Target, a DUF2513 domain-containing protein: MTIAGYIKQRFSYIGEMSDVGASDFALDFGFNADKEASTEDKKLIGTLIDGFIEKNILHPTSVDESGFSASWSVDSIKTHIKLLLKKYGIDLNEETAAIVGLSVIKDVSDIW

Starting antibody Fv (each chain numbered sequentially, with heavy and light residues prefixed H: and L:, and target residues unprefixed): VH: QVQLQESGPGLVKPSQTLSLTCSFSGFSSSSDGQGWGWIRQPSGKGLEWLAYIFNADVTLYNPSLKSRLTISKDTSKNQVSLKITSVTAADTAVYFCARGPPYIYNYWGQGTLVTVSS VL: DIQMTQSTSSLSASVGDRVTITCRASQRISRSLAWYQQKPGKAVKLLIYYASRLQSGVPSRFSGSGSGTDYTLTISSLQQEDFATYFCQQYFDSPRTFGQGTKLEIK

Folding the sequences together gives this model.
């Protein structure tokens, strides 16, 4: 399994990541997307992804040390999450989208 | 604003344990996807990677030196430490600490010379 | 271990020259290669990673290329501040290994 494939697998519990998104994630964090993932690669990447998801998607926080306390409004937090999801081509599953307040309503007929 | 400073004993006797400390400032300790490494350069030789620590608990070591190396991070002191046991003259080198994403290093200290001699 | 070879230890050039520094790996490394710059009395600086991707804040006169075992760093128009030692590093496999460096001297 390539590093990009492993990244997709590690993100899979929150949604589906695109092939391009997985490659971009790998390059942004200093990995070779096309290399076969070693045991060492999996340890590092797994820990990095767990932290990334926790801090940037599930429980984002924003504290500006410059003294400007921009408490992120709910809308600003959601916008930040949407930008990250777009950057890495992540389509959240329904459960995760509900947890972070980004529920997709365009398919309301399927819910009814 | 980003600062890395190595600190070491300068001179160590053979068979002793070499302890190195890297003090850092201007970094978020866990939120930027970066960890800490140690690299050394023996006199007249190339650079040799020693160890990397990520998230205070994922540690990687150069296999040729693994039995003698311990890397650790003290988050409360903003310090990363390296210990090398049972030193010999072959451990004489300039030692660098560095920070970066896994496998590459964006920031390096200036290095500290350690000499192993009787 | 993957051996990294910079066959030229010292290179002289003039301001404005195009300079190429080479690095060869003992096996294929699939572009898992970084270039660093070291100036006396200064911290080492990452220039290039993934063989050709420019690190943020690095001048565009620096570029990298290569594949397989053979890689190059190019400075398109040498500036006086580019006097330094340049070394490559592979991160394809453990342990990470470095070239011995190429010292760029300005005539």
């Amino acid at each position: 399994m390539t590093i990009a494939g492993y990244i997709k697998q590690r993100f899979s519990y929150i949604g589906e990541m695109s092939d391009v998104g997985a490659s971009d994630f790998a390059l942004d964090f200093g990995f070779n997307a096309d290399k076969e993932a070693s045991t060492e690669d999996k340890k590092l990447i797994g820990t990095l992804i767990d932290g990334f998801i926790e801090k940037n998607i599930l429980h984002p926080t924003s504290v500006d040390e410059s003294g400007f306390s921009a408490s992120w409004s709910v809308d600003s937090i959601k916008t930040h999450i949407k930008l990250l999801l777009k950057k890495y081509g992540i389509d959240l599953n329904e459960e995760t989208a509900a947890i972070v307040g980004l529920s997709v309503i365009k398919d309301v007929s399927d819910i009814w | 604003q980003v600062q890395l400073q190595e600190s070491g004993p300068g001179l160590v006797k053979p068979s002793q344990t070499l302890s190195l400390t890297c003090s850092f400032s201007g970094f978020s300790s866990s939120s930027d996807g970066q960890g800490w490494g140690w690299i050394r350069q023996p006199s007249g030789k190339g650079l040799e990677w020693l160890a990397y620590i990520f998230n205070a608990d994922v540690t990687l070591y150069n296999p040729s030196l693994k039995s003698r190396l311990t890397i650790s991070k003290d988050t409360s002191k903003n310090q990363v430490s390296l210990k090398i046991t049972s030193v010999t003259a072959a451990d004489t080198a300039v030692y660098f600490c560095a920070r970066g994403p896994p496998y590459i290093y964006n920031y390096w200290g200036q290095g500290t010379l350690v000499t192993v001699s009787s | 271990d993957i051996q990294m070879t910079q066959s030229t230890s010292s290179l002289s050039a003039s301001v404005g020259d195009r300079v190429t520094i080479t690095c060869r790996a003992s096996q294929r490394i699939s572009r898992s290669l970084a270039w660093y710059q070291q100036k006396p009395g200064k911290a080492v600086k990452l220039l290039i990673y993934y063989a050709s991707r420019l690190q943020s804040g690095v001048p565009s006169r620096f570029s990298g290329s290569g594949s397989g075992t053979d890689y190059t760093l190019t400075i398109s128009s040498l500036q006086q501040e580019d006097f330094a030692t340049y070394f490559c590093q592979q991160y394809f496999d453990s342990p990470r290994t470095f070239g011995q460096g190429t010292k760029l001297e300005i005539k």

Every structure and binding outcome here is a computed prediction rather than a laboratory measurement.

## Candidate 1: CDR-H1 and H2

The first swaps are D to V at position H:32, which only grazes the target's F29, and A to G at H:56, which has no steady target contact. Is their effect on affinity enhancing, neutral or detrimental?

Enhancing, by prediction, so this candidate becomes the parent, the design that later swaps build on. H:V32 packs against F52 and K55, while H:F54 gains L44 and H:P102 loses L48. Valine probably suits an aromatic ring and lysine's hydrocarbon stem better than aspartate does, though the glycine may also contribute.

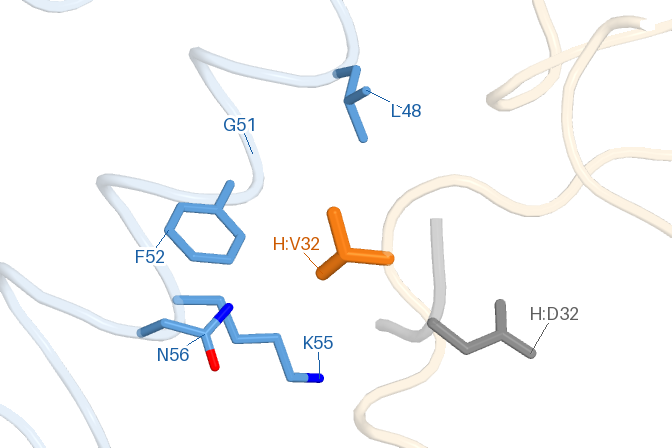
D to V at H:32 near G51, F52 and K55, with the old side chain gray, the new one orange and target residues blue. Dashes in these pictures mark polar contacts in a single prediction; the text follows the consensus of the predictions, so the two can differ.

## Candidate 2: CDR-H2, L2 and L3

This candidate combines V to M at H:58, Y to L at L:50, F to T at L:92 and R to Y at L:96. In the parent, H:V58 brushes L44 and T47, L:Y50 rests on L27 and N32, L:F92 holds K35, and L:R96 grazes E40. Good or bad for binding?

Bad, the prediction says, and the parent stays. H:M58 reaches K43 and L44, and L:L50 trades L27 for F31. Elsewhere, hydrogen bonds from H:Y103 to E40 and L:S32 to N32 disappear, which may outweigh the new packing.

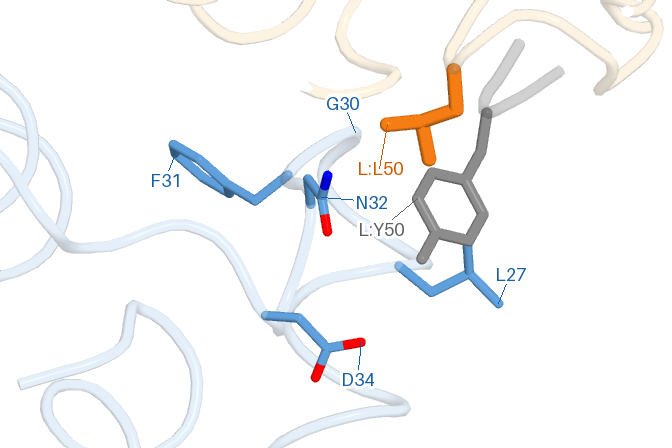
Y to L at L:50, with L27, F31 and N32.

## Candidate 3: Two serines

H:S29 makes a backbone hydrogen bond to K55, and L:S94 just reaches E40. Would you expect S to N at H:29 and S to A at L:94 to help engagement?

No, they are predicted to hinder it. H:N29 only skims K55, while L:A94 stays marginal. The lost hydrogen bond is a possible cause.

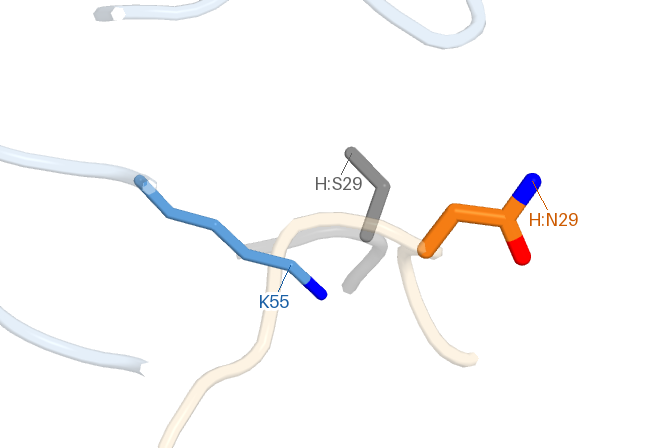
S to N at H:29, beside K55.

## Candidate 4: CDR-L2 and L3

L:R53 lies against L27, and L:S94 brushes E40. How would you classify R to W at L:53 together with S to K at L:94?

Strongly detrimental to predicted affinity. No reliable bound structure emerges, so contacts cannot explain the drop.

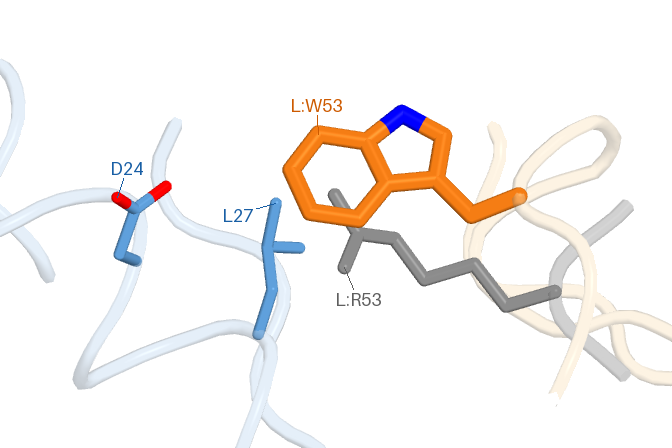
R to W at L:53, with D24 and L27.

## Candidate 5: A longer amide

H:N55, in CDR-H2, packs against T47. Is N to Q at position H:55 good or bad for binding?

Good, as modelled, and this is the new parent. H:Q55 hydrogen-bonds to the backbone of T47. Glutamine's extra methylene probably gives the same amide group the reach it needs.

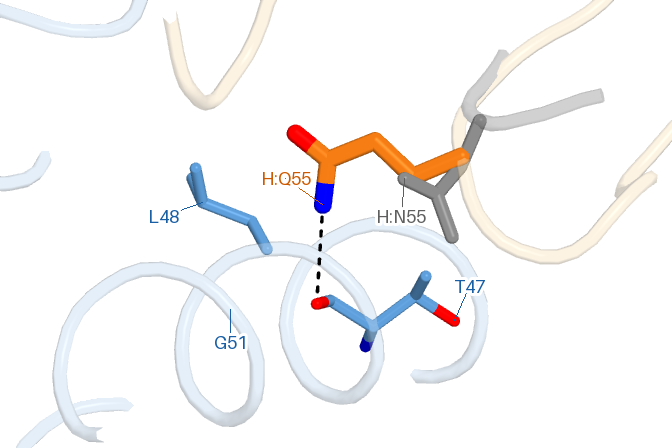
N to Q at H:55, with T47, L48 and G51.

## Candidate 6: Glycine and proline

H:G33 lightly touches F29 and L48, while H:P102 in CDR-H3 sits on F31 and L44. Should G to I at H:33 and P to V at H:102 help the binder engage?

No, computed engagement is far worse. H:I33 meets F52 and H:V102 forms a backbone-to-backbone hydrogen bond with F29, but the binder shifts, pulling H:V32 off G51 and K55. Glycine and proline both influence loop shape, so replacing them may disturb the fit.

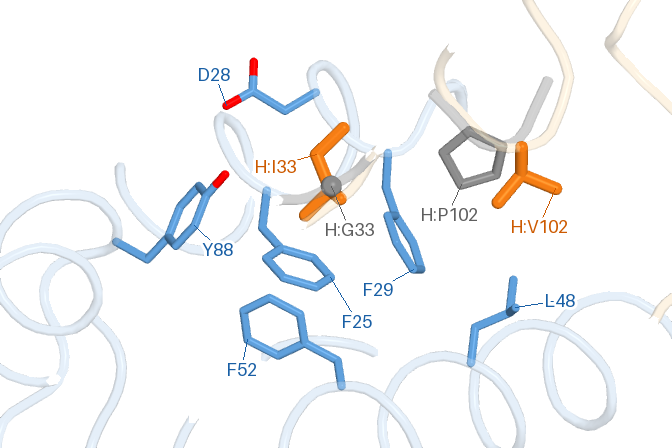
G to I at H:33 and P to V at H:102 near F29, L48 and F52, with the parent overlaid on the candidate's pose.

## Candidate 7: Within CDR-H2

H:F54 covers L44, T47 and L48, and H:V58 touches K43. Are F to N at H:54 and V to L at H:58 enhancing, neutral or detrimental?

Detrimental, in the prediction. H:N54 hydrogen-bonds to T47 and H:L58 contacts K43 and L44, but H:Q55 loses its bond. A small polar group is probably poor compensation for a ring spanning two leucines.

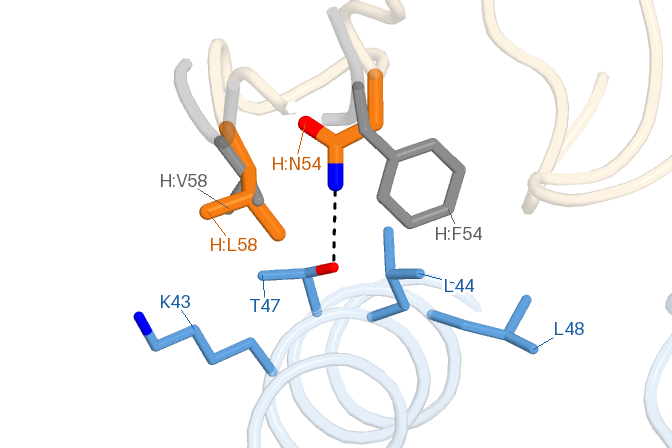
F to N at H:54 and V to L at H:58, with K43, L44, T47 and L48.

## Candidate 8: Across the heavy loops

Here the swaps are S to G at H:29, F to R at H:54, L to I at H:60 and I to Q at H:104. H:S29 now grazes K55, H:F54 covers L44, T47 and L48, H:L60 meets E40 and L44, and H:I104 rests on G30. Good or bad for binding?

Very bad, by prediction, with no dependable pose. Putting arginine's charge against leucines is one plausible cause, but the four effects cannot be separated.

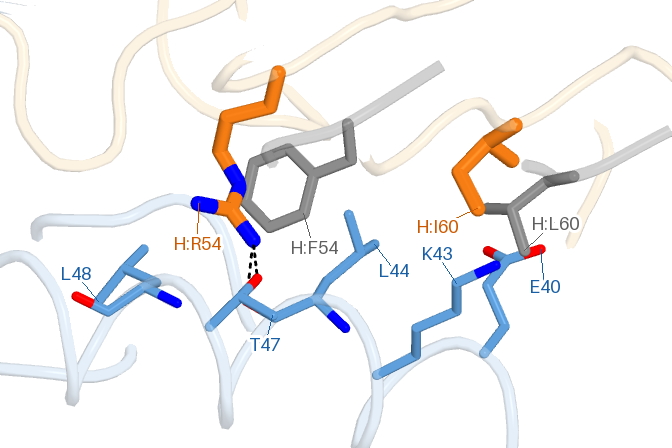
F to R at H:54 and L to I at H:60, with E40, L44, T47 and L48.

## Candidate 9: A ring in CDR-L3

L:F92 packs against K35 and hydrogen-bonds to it through the backbone. Would you expect F to L at position L:92 to help?

No, predicted engagement seems unaffected, and the parent keeps phenylalanine. H-bonding and packing both survive with L:L92, suggesting that neither needs the ring.

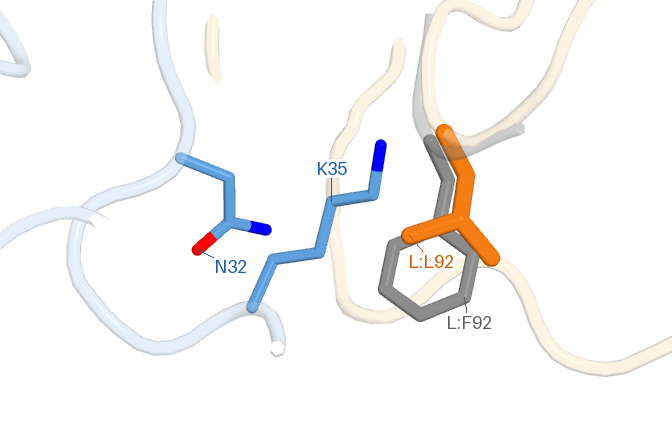
F to L at L:92, with N32 and K35.

## Candidate 10: Around L44 and N32

Take F to M at H:54, L to Y at H:60, P to R at H:102 and S to Y at L:30. All three original heavy residues touch L44, and L:S30 makes a backbone hydrogen bond to N32. Is the effect enhancing, neutral or detrimental?

Strongly detrimental, as computed, and the binder cannot be placed with confidence. Added bulk and charge around hydrophobic L44 may be responsible.

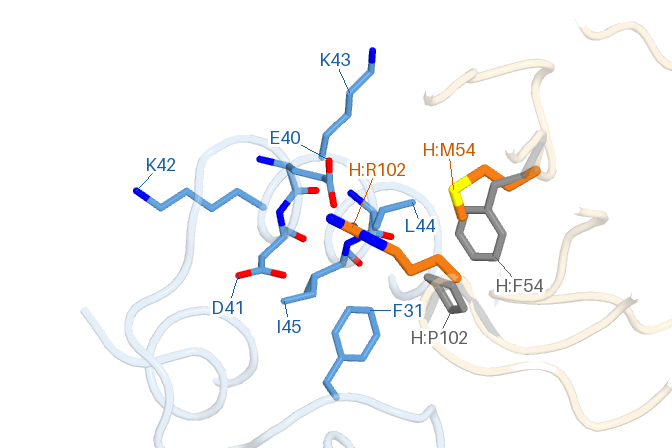
P to R at H:102 and F to M at H:54, overlaid on the parent's pose near F31, E40 and L44.

## Candidate 11: CDR-H2, H3 and L3

This set is L to V at H:60, P to I at H:101, Y to F at H:105 and F to Y at L:92. H:L60 contacts E40 and L44, H:P101 sits on F29, H:Y105 has no steady partner, and L:F92 holds K35. Good or bad for binding?

Good, the prediction says, and all four enter the parent. H:V60 and H:I101 keep their predecessors' partners, while L:Y92 adds N32. Nearby, L:Y91 gains G30 and L:D93 forms a salt bridge with K35, although the positive L:R96 also comes close to that lysine. A better-seated CDR-L3 may explain the gain, but no single swap can claim it.

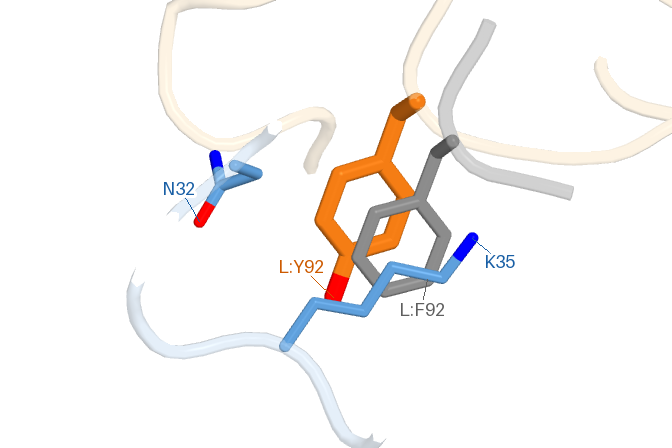
F to Y at L:92, with N32 and K35.

## Candidate 12: CDR-H2 and H3

H:V60 touches E40 and L44. H:Y103 packs against F31, E40 and L44 and hydrogen-bonds to E40 and D41. Should V to L at H:60 and Y to P at H:103 help engagement?

No, they are expected to hinder it severely, and no trustworthy pose results. Earlier parents carry H:L60, so suspicion falls on the proline, which has neither tyrosine's aromatic ring nor its hydroxyl.

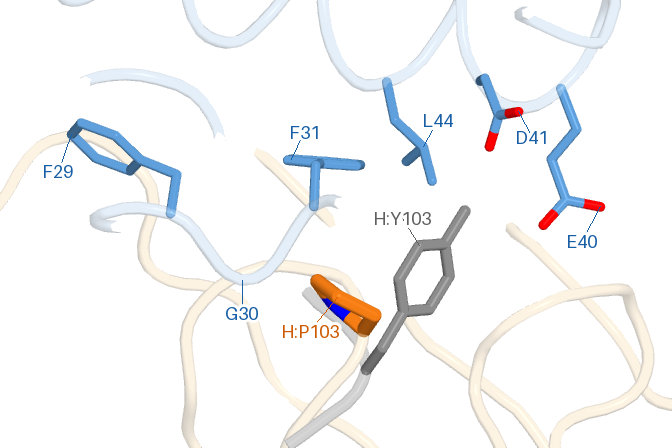
Y to P at H:103, with F31, E40, D41 and L44.

## Candidate 13: CDR-H1, H3 and L3

Consider V to L at H:32, G to W at H:33, Y to R at H:103 and Y to M at L:92. H:V32 covers G51, F52 and K55, H:G33 skims F29 and L48, H:Y103 bonds to E40 and D41, and L:Y92 meets N32 and K35. How would you classify the effect?

Strongly detrimental to modelled affinity, with no reliable structure to inspect. Tryptophan may not fit in glycine's space, and arginine, despite the nearby acids, may not replace tyrosine's packing.

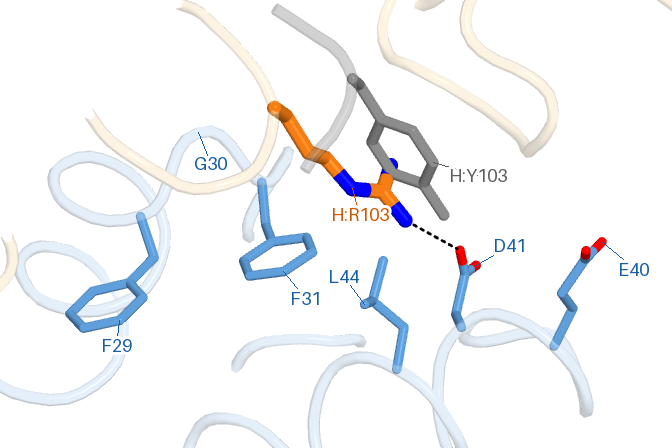
Y to R at H:103, with F31, E40, D41 and L44.

## Candidate 14: Four tyrosines

The swaps are Y to S at H:103, Y to F at both L:49 and L:50, and Y to R at L:92. H:Y103 spans F31, E40, D41 and L44, framework residue L:Y49 grazes L27, L:Y50 rests on it, and L:Y92 touches N32 and K35. Good or bad for binding?

Very bad, by prediction. L:F50 keeps L27 and L:R92 keeps K35, but H:S103 engages only G30, and H:Q55 loses its hydrogen bond. Serine is probably too short to stand in for tyrosine.

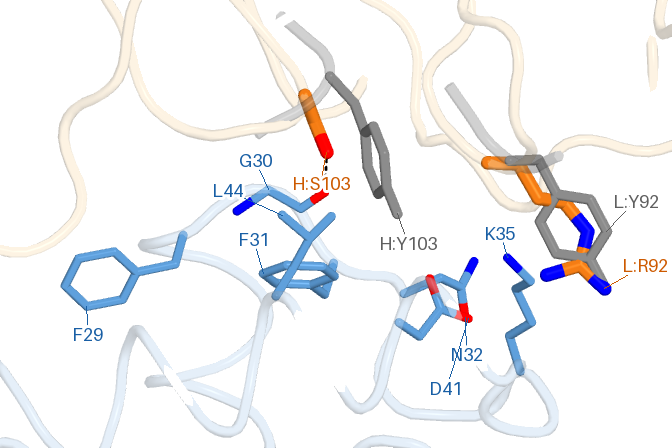
Y to S at H:103 and Y to R at L:92, with G30, F31, K35 and D41.

## Candidate 15: CDR-H1, H2 and L1

This candidate carries V to I at H:32, F to L at H:54, Q to E at H:55 and S to M at L:32. H:V32 and H:F54 pack along the helical stretch from L44 to K55, while H:Q55 and L:S32 hydrogen-bond to T47 and N32, respectively. Would you expect these swaps to help?

No, predicted engagement falls sharply. H:I32 keeps valine's contacts, but H:L54 misses L44 and H:E55 has no steady partner, probably because glutamate cannot donate a hydrogen bond. L:M32 packs against F31 and N32 without serine's bond, and backbone bonds from L:S30 and L:Y92 vanish too.

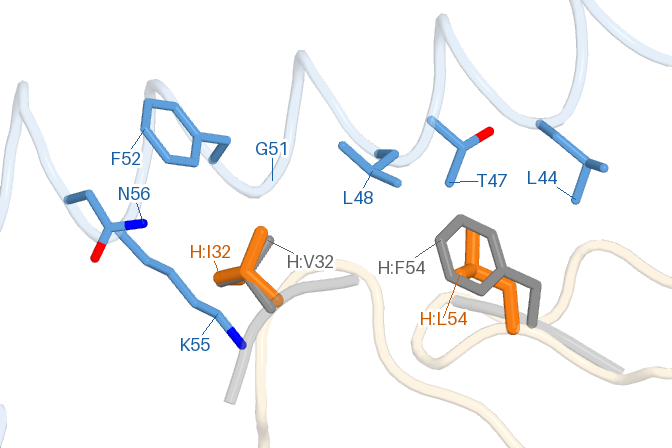
V to I at H:32 and F to L at H:54, with L44, T47, L48, F52 and K55.

## What this target wants

The best design is candidate 11, which inherits the swaps of candidates 1 and 5 and is predicted to bind far better than the start, with a confidently modelled interface.

Its sequence: VH: QVQLQESGPGLVKPSQTLSLTCSFSGFSSSSVGQGWGWIRQPSGKGLEWLAYIFQGDVTVYNPSLKSRLTISKDTSKNQVSLKITSVTAADTAVYFCARGIPYIFNYWGQGTLVTVSS VL: DIQMTQSTSSLSASVGDRVTITCRASQRISRSLAWYQQKPGKAVKLLIYYASRLQSGVPSRFSGSGSGTDYTLTISSLQQEDFATYFCQQYYDSPRTFGQGTKLEIK

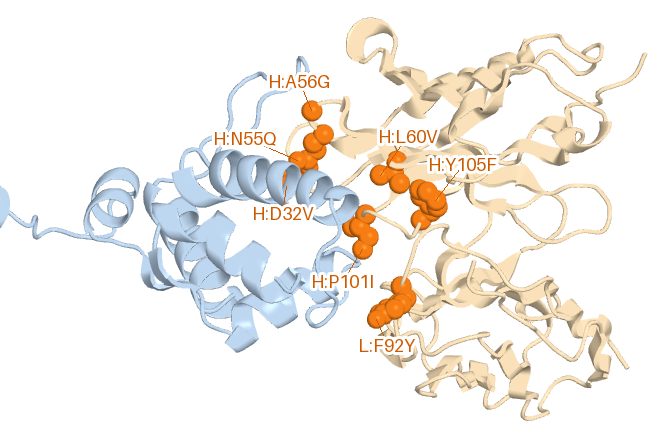
The final complex, with the target pale blue, the binder pale orange and side chains that differ from the start as orange spheres.

The predictions favor hydrophobic packing edged with hydrogen bonds. On the heavy chain, that means valine at H:32 against F52, phenylalanine at H:54 across L44 and L48, and compact nonpolar residues at H:58, H:60, H:101 and H:102. Glutamine at H:55 reaches the T47 backbone, the only gain traced to a single swap. Tyrosine at H:103 both packs against F31 and L44 and bonds to E40 and D41.

On the light chain, they favor serines at L:30 and L:32 bonding to N32, tyrosine at L:50 on L27, and salt bridges from L:D93 to K35 and L:R96 to E40. Position L:92 holds K35 with various side chains, and tyrosine also reaches N32.

Candidates fare worse in the predictions when they replace H:F54, H:P102 or H:Y103, or put bulk at H:G33. Those changes are best avoided, though each is seen only alongside other swaps.